# Editing an antibody against a Chlamydia anti-sigma factor antagonist

The starting design is an antibody Fv that sits on a mostly helical face of its target, an anti-sigma factor antagonist from Chlamydia. All structures and binding effects here are computed, not measured.

Target sequence: MEWIAREYKNIFIVSLKGDMDAVTVPALEEFLTKSIAKGRVNVLLNMEKVFYMSSAGLRTLLSLAKLTQNHNGKLCICCLRDEVADIIRIAGLDKVITIRKAEQESFSDF

Starting design: VH: QVQLVQSGAEVKKPGASVKVSCKAFGYTFEDYFIHWVRQAPGQGLEWVGWIFIFLGITNYAQKFQGRVTMTRDTSISTAYMELSRLRSDDTAVYYCARNRVFSGYIDIWGQGTMVTVSS VL: DIQMTQSPSSVSASVGDRVTIACRASESIRKFLNWYQQRPGKAPQLLIYAASKLHSGVPSRFSGSGSGTDFTLTINSLQPEDFATYYCQQSYSSSYTFGGGTKLEIK

This is the structural model for those sequences.
Amino acid sequence: MEWIAREYKNIFIVSLKGDMDAVTVPALEEFLTKSIAKGRVNVLLNMEKVFYMSSAGLRTLLSLAKLTQNHNGKLCICCLRDEVADIIRIAGLDKVITIRKAEQESFSDF
Amino acid sequence: QVQLVQSGAEVKKPGASVKVSCKAFGYTFEDYFIHWVRQAPGQGLEWVGWIFIFLGITNYAQKFQGRVTMTRDTSISTAYMELSRLRSDDTAVYYCARNRVFSGYIDIWGQGTMVTVSS
Amino acid sequence: DIQMTQSPSSVSASVGDRVTIACRASESIRKFLNWYQQRPGKAPQLLIYAASKLHSGVPSRFSGSGSGTDFTLTINSLQPEDFATYYCQQSYSSSYTFGGGTKLEIK
Repeated sequence: MEWIAREYKNIFIVSLKGDMDAVTVPALEEFLTKSIAKGRVNVLLNMEKVFYMSSAGLRTLLSLAKLTQNHNGKLCICCLRDEVADIIRIAGLDKVITIRKAEQESFSDF
Repeated sequence: QVQLVQSGAEVKKPGASVKVSCKAFGYTFEDYFIHWVRQAPGQGLEWVGWIFIFLGITNYAQKFQGRVTMTRDTSISTAYMELSRLRSDDTAVYYCARNRVFSGYIDIWGQGTMVTVSS
Repeated sequence: DIQMTQSPSSVSASVGDRVTIACRASESIRKFLNWYQQRPGKAPQLLIYAASKLHSGVPSRFSGSGSGTDFTLTINSLQPEDFATYYCQQSYSSSYTFGGGTKLEIK
């Protein structure tokens, strides 16, 4: 699991690459937790290069959504591949996390 | 023994409010949606809304927008539904039911709470 | 909201019969369709999820099929305990919706 982070206005954009599972997500969660604690409370995850997600990945998304909410911020997701989008919909996370097709479509959600 | 236990029957007058409780036992309460579904006497099931316990986010059926509030208290594993400005056609059995965050279905239902609205 | 239409609203049948209940969604819900059984005076119970998957402990005489907008619940060789009301329910959208129900009565 690799990522590239950048800022656009008040949005912390993190582009993810690789699988989201129990082995890969701890480092990502630590990074985002520290970033949110430093005031980067509006987080956009670009998941274009994420090809697999396990239940541990889903749990991490929930934990991060809660963390941003506690800091009066927001977690949004964009650019889901169809296979991962289906996993998220079956899990019901699409009901509680804002999801868009593209980064620029997500900017008005913050 | 996984179960949802609801508060007792209520009799209310039109214009009043009712608050029904739903206490969860035997599972991790925060991992679930709690749905509220009602059934008028002799009628079918009608979805009222859900609350996602972990985030506190709610979604209500359009016909109940502005009259229903769903809340939870995670310290006592309890969800609540409050329905205001009651009318006689709100007379129904109100069920709470759980939906695991990673499942697309409702698996456990409470016993139901009869709410009677009569003038 | 996605409207769910069940047919028939009631059906009379005998023990041993085969019964088919239809459910139609107002727009595609893919396979995000569940079936519930409600016996008189009881809360509903899950029978089938994801259109065709049997919930744990459900007898194999129950089966579900369909995708998109048209779905079917089939009960092969009816047993006395199967006389109940059956509801379909979509979980595709954020606003869950139930069908109007199908009451299965002894002939």

Numbering is sequential along each chain. Antibody residues are marked VH or VL, and unmarked residues belong to the target.

VH F33, VH W50, VH F52, VH L55 and VH I57 gather around target V96. Nearby, VH F54 rests against L62 and K66, while VH F102 meets L58, R59, A91 and L93. VL covers R89, I90 and K95. Salt bridges join VH D31 to R59 and VL R30 to D86.

Each design is built from, and compared with, the best so far: the incumbent.

## VH L55V

What happens when this CDR-H2 leucine becomes valine?

Prediction: The edit is expected to hurt binding. Leucine lies against A65, K66 and V96 and makes a backbone hydrogen bond to Q69. Valine cannot be placed reliably, but its shorter side chain may fail to span that surface.

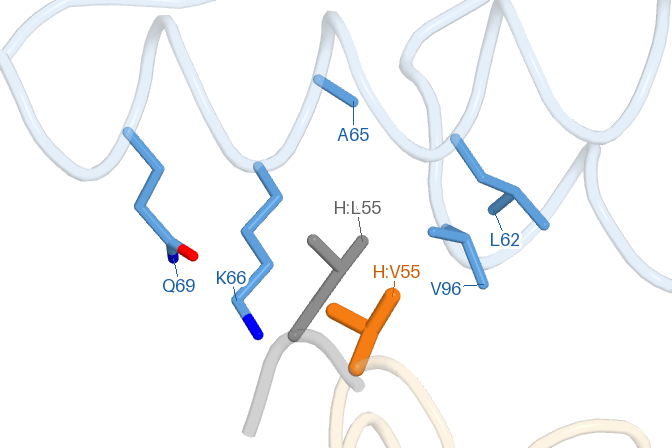
VH L55V near target A65, K66, Q69 and V96, with the old side chain gray, the new one orange and target residues blue. Only one of the repeated predictions is pictured each time, with dashes for its possible hydrogen bonds; the text follows the consensus of the predictions, so the two can differ.

## VH F54Q, VH V101R and VL S94D

How does a more polar, more charged surface fare?

Prediction: Computed affinity falls. In the incumbent, VH F54 covers L62 and K66, VH V101 touches L62, and VL S94 grazes K95. The new contacts are uncertain. Losing nonpolar cover over L62 is a plausible cost, though no single edit can be blamed.

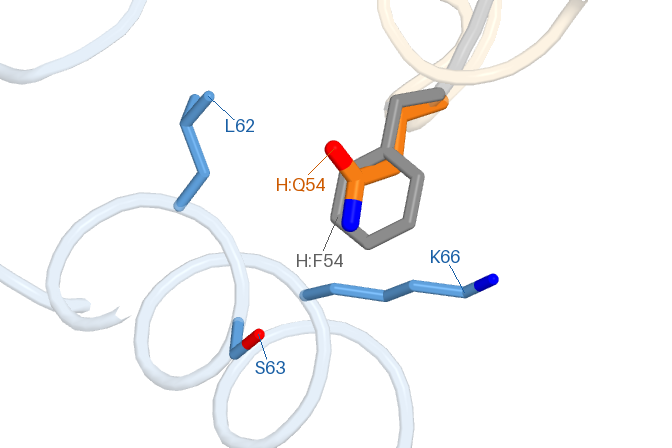
VH F54Q beside target L62, S63 and K66.

## VH D31Q, VH F33T and VL F32W

What if both CDR1 loops change together?

Prediction: Modelled binding is reduced. The edits remove the charge that pairs with R59, take a ring away from V96 and enlarge the ring against R89 and I90. Any of these could matter, and the resulting geometry is unclear.

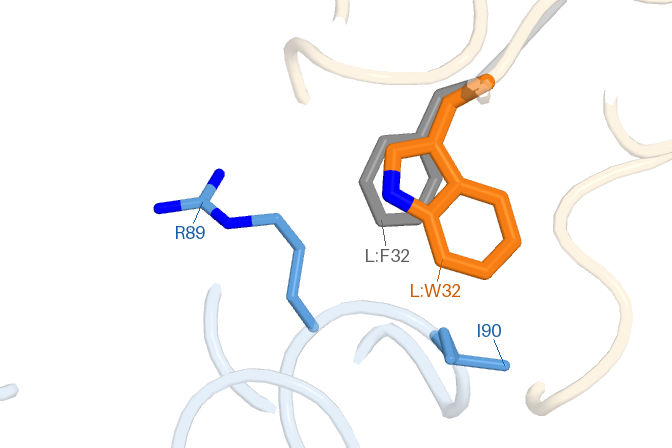
VL F32W, overlaid on the incumbent's pose, with target R89 and I90.

## VL S94W

What does tryptophan do in place of this CDR-L3 serine?

Prediction: It is expected to reduce affinity. Serine only brushes K95. A bulky indole might crowd that edge or disturb its own loop, but there is no dependable structure to confirm either.

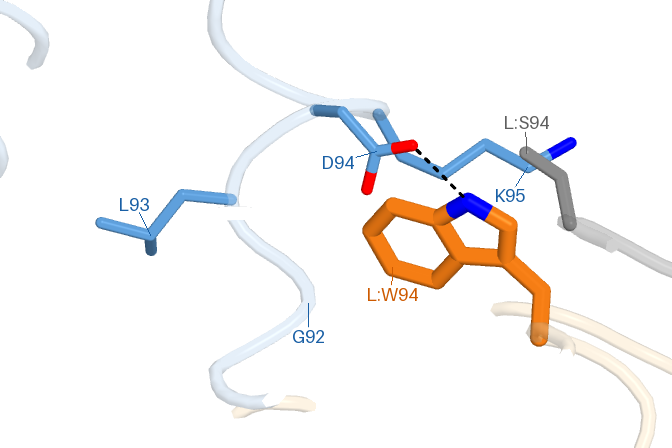
VL S94W alongside target G92, L93, D94 and K95.

## VH L55S

Does a small polar residue suit the leucine's position?

Prediction: Computed binding is reduced. Serine's contacts are unresolved, but it offers little nonpolar surface for A65, K66 and V96. Together with the valine result, this suggests that leucine's reach matters.

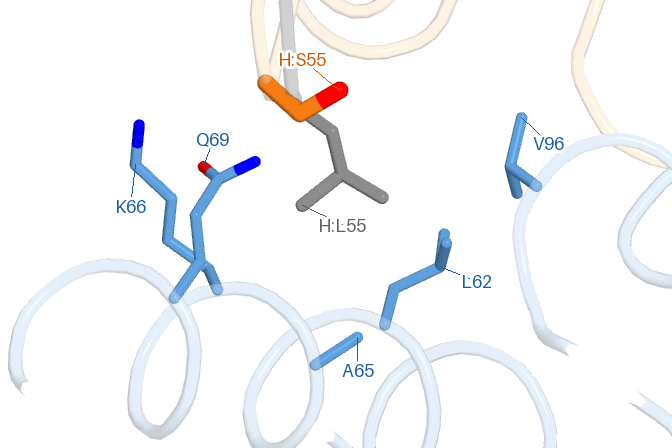
VH L55S, superimposed on the incumbent's pose, near target A65, K66 and V96.

## VH F52I

Can isoleucine stand in for phenylalanine?

Prediction: Modelled affinity drops. The original ring contacts both L62 and V96. Isoleucine is also hydrophobic, so the ring's size or flat shape probably counts, although the replacement's position is uncertain.

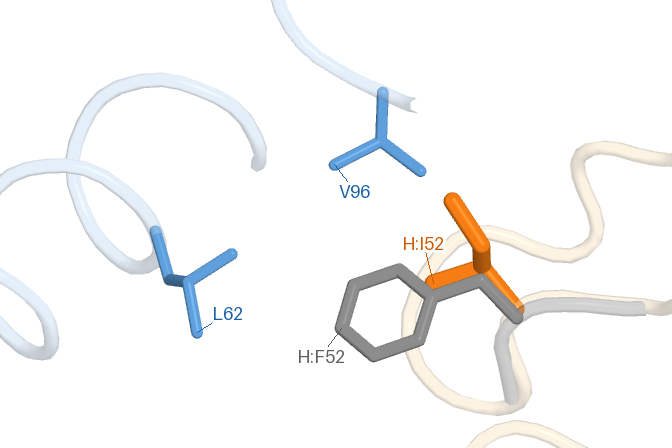
VH F52I, laid over the incumbent's pose, with target L62 and V96.

## VL Y92F

What follows from removing this tyrosine's hydroxyl?

Prediction: Computed binding is improved, and this design becomes the incumbent. Both residues lean on R89 and make a backbone hydrogen bond to it. Neither interaction needs the hydroxyl, but the unchanged contacts do not explain the gain.

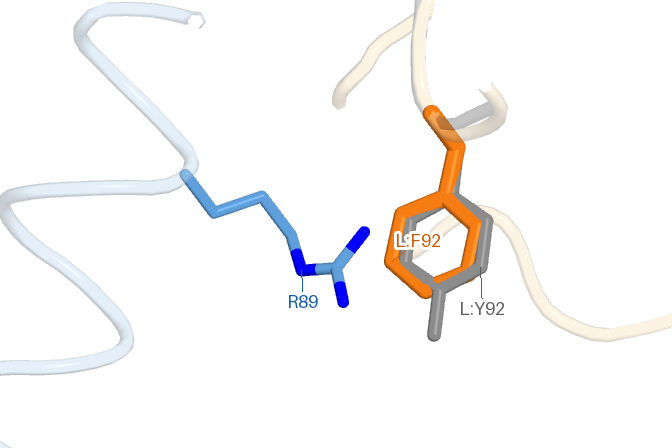
VL Y92F next to target R89.

## VH F52W, VH L55Y and VL F32W

How do larger aromatic side chains fit this face?

Prediction: They are expected to reduce affinity sharply. The original VH residues lie against L62, A65, K66, Q69 and V96, while VL F32 meets R89 and I90. No trustworthy arrangement emerges for the replacements. Crowding is a reasonable guess, but the edits cannot be separated.

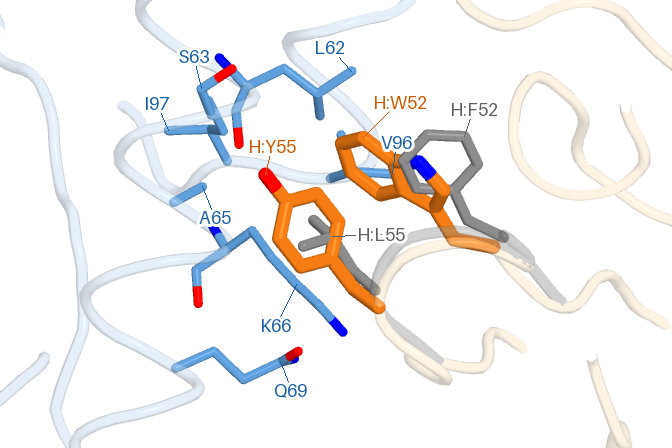
VH L55Y and VH F52W, overlaid on the incumbent's pose, near target L62, A65, K66, Q69 and V96.

## VH I57E, VL R30S and VL Y96I

What comes of adding an acid, removing an arginine and replacing a ring?

Prediction: Modelled affinity falls steeply. In the incumbent, VH I57 touches V96 and VL Y96 rests on K95. VL R30 pairs with D86, though it also lies near the like-charged R89. The new contacts are unknown, but losing the salt bridge and changing the packing may outweigh any relief from repulsion.

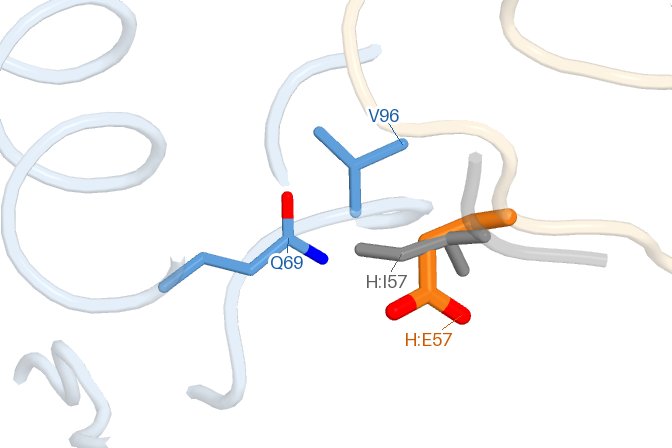
VH I57E with target Q69 and V96.

## VH F33V, VH R100S and VH V101L

How does the interface respond to trimming two side chains and extending another?

Prediction: Computed binding is greatly reduced. Before the edits, VH F33 sits against V96, VH V101 skims L62 and A91, and VH R100 has no lasting target contact. With the new pose in doubt, lost packing at V96 and an altered CDR-H3 shape are both possible causes.

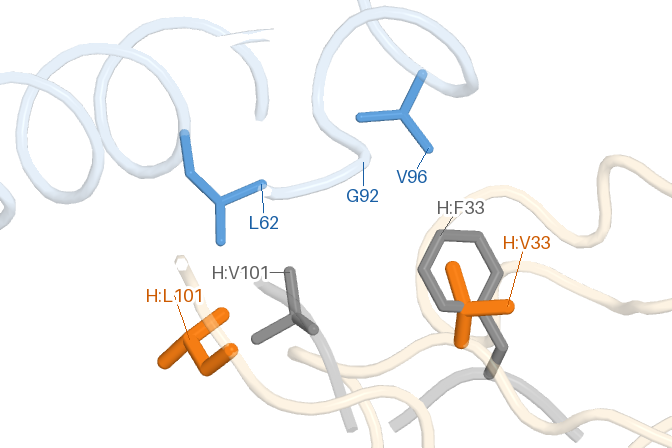
VH V101L and VH F33V near target L62, G92 and V96.

## VH F54H, VH F102L and VH S103Y

What if two phenylalanines are replaced and a tyrosine is added?

Prediction: The combination is expected to hurt considerably. The incumbent's VH F54 covers L62 and K66. VH F102 nestles against L58, R59, L62 and A91, sharing a backbone-to-backbone hydrogen bond with A91, which VH S103 only grazes. The replacements cannot be located with confidence, but they may cover the hydrophobic patch less well.

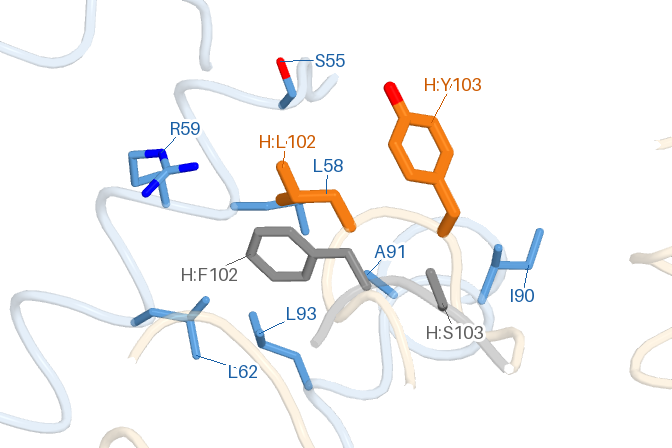
VH F102L and VH S103Y with target L58, R59, L62, I90, A91 and L93.

## VH G104Q

What happens when this CDR-H3 glycine gains a side chain?

Prediction: Modelled affinity rises substantially, and the edit joins VL Y92F in the incumbent. Glycine makes no persistent contact, whereas glutamine hydrogen-bonds to K95 and to the backbone of R89 and I90. Its amide can both donate and accept hydrogen bonds, which likely suits backbone carbonyls beside a lysine. The gain comes even though VL Y96 loses its packing against K95.

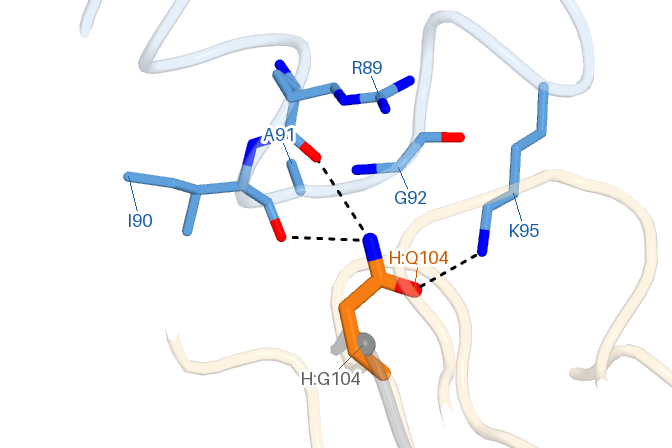
VH G104Q among target R89, I90, A91, G92 and K95.

## VH G56D, VH I57K and VH S103T

What do adjacent opposite charges in CDR-H2 and a threonine in CDR-H3 do?

Prediction: Together they are expected to enhance affinity, and all three are carried forward. Lysine keeps isoleucine's packing against V96 and adds a hydrogen bond to that residue's backbone. VH D56, like the glycine, makes no stable contact, and VH T103 brushes A91 as serine does. Meanwhile, VH Q104 loses its bond to I90. This design alone cannot show which edit is responsible.

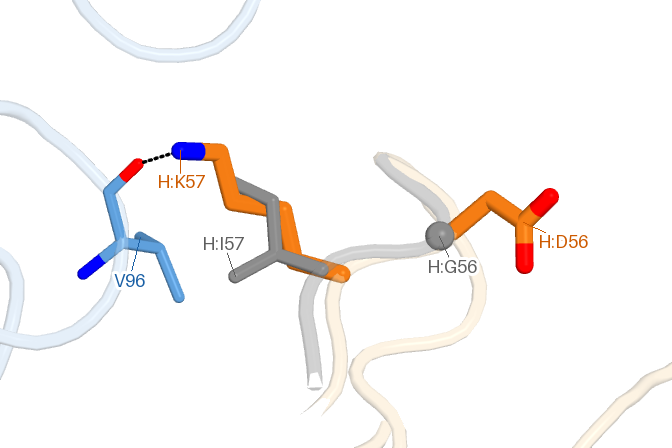
VH I57K and VH G56D with target V96.

## VH K57I

Does it matter if the lysine goes back to isoleucine?

Prediction: Computed binding is essentially unchanged, so the incumbent keeps lysine. Isoleucine still touches V96 but loses the hydrogen bond, which therefore seems to add little. The previous gain may instead come from VH G56D, VH S103T or both, though their contacts do not show how.

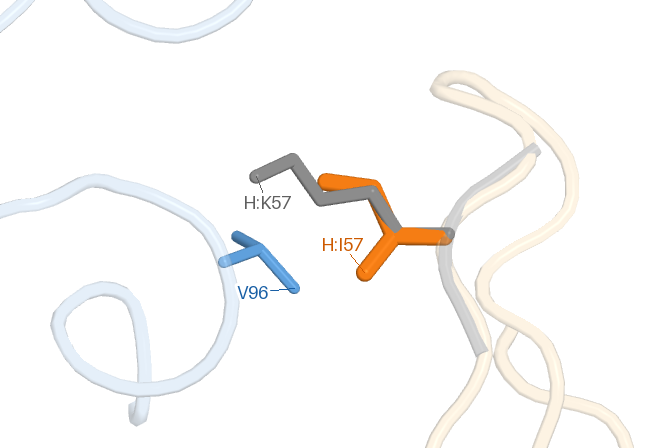
VH K57I beside target V96.

## VH F102D

How does aspartate fare in place of the ring next to R59?

Prediction: Modelled affinity falls sharply, and the incumbent stands. Phenylalanine contacts L58, R59, L62 and A91, whereas aspartate merely skims I90 and A91 and forms no salt bridge with R59. This spot appears to need a large nonpolar side chain despite the nearby positive charge.

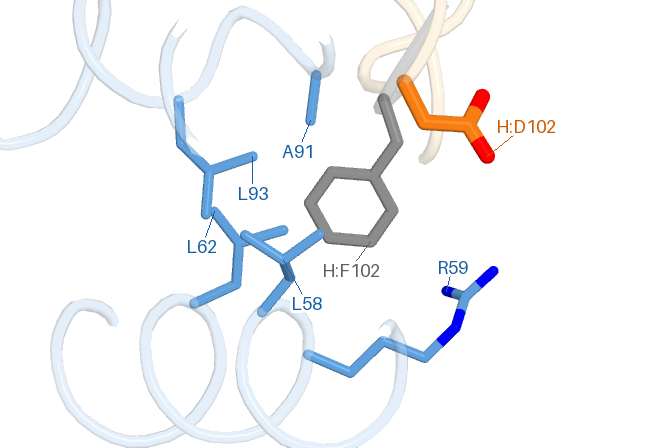
VH F102D near target L58, R59, L62, A91 and L93.

## The final design

The best design carries VL Y92F, VH G104Q, VH G56D, VH I57K and VH S103T. Its predicted binding is greatly improved over the start, and its interface is modelled with confidence.

Final sequence: VH: QVQLVQSGAEVKKPGASVKVSCKAFGYTFEDYFIHWVRQAPGQGLEWVGWIFIFLDKTNYAQKFQGRVTMTRDTSISTAYMELSRLRSDDTAVYYCARNRVFTQYIDIWGQGTMVTVSS VL: DIQMTQSPSSVSASVGDRVTIACRASESIRKFLNWYQQRPGKAPQLLIYAASKLHSGVPSRFSGSGSGTDFTLTINSLQPEDFATYYCQQSFSSSYTFGGGTKLEIK

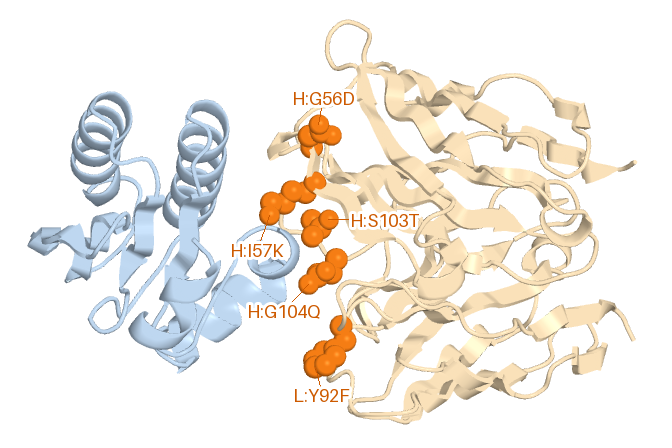
The whole final complex, with the target pale blue, the binder pale orange and side chains that differ from the start as orange spheres.

## What this target wants

The predictions favor well-fitted hydrophobic cover over target L58, L62, A91 and V96. Single edits support phenylalanine at VH 52 and VH 102 and leucine at VH 55. The rings at VH 33, VH 54 and VL 32 and the salt bridges to R59 and D86 also look worth keeping, although they are only changed in combinations.

Beside that patch, the predictions favor glutamine at VH 104, within hydrogen-bonding reach of K95 and the R89 backbone, and phenylalanine over tyrosine at VL 92. Either lysine or isoleucine serves against V96 at VH 57 when VH D56 and VH T103 are present.

They disfavor shrinking the central hydrophobic side chains, placing aspartate at VH 102, putting tryptophan at VL 94, and enlarging VH 52, VH 55 and VL 32 together.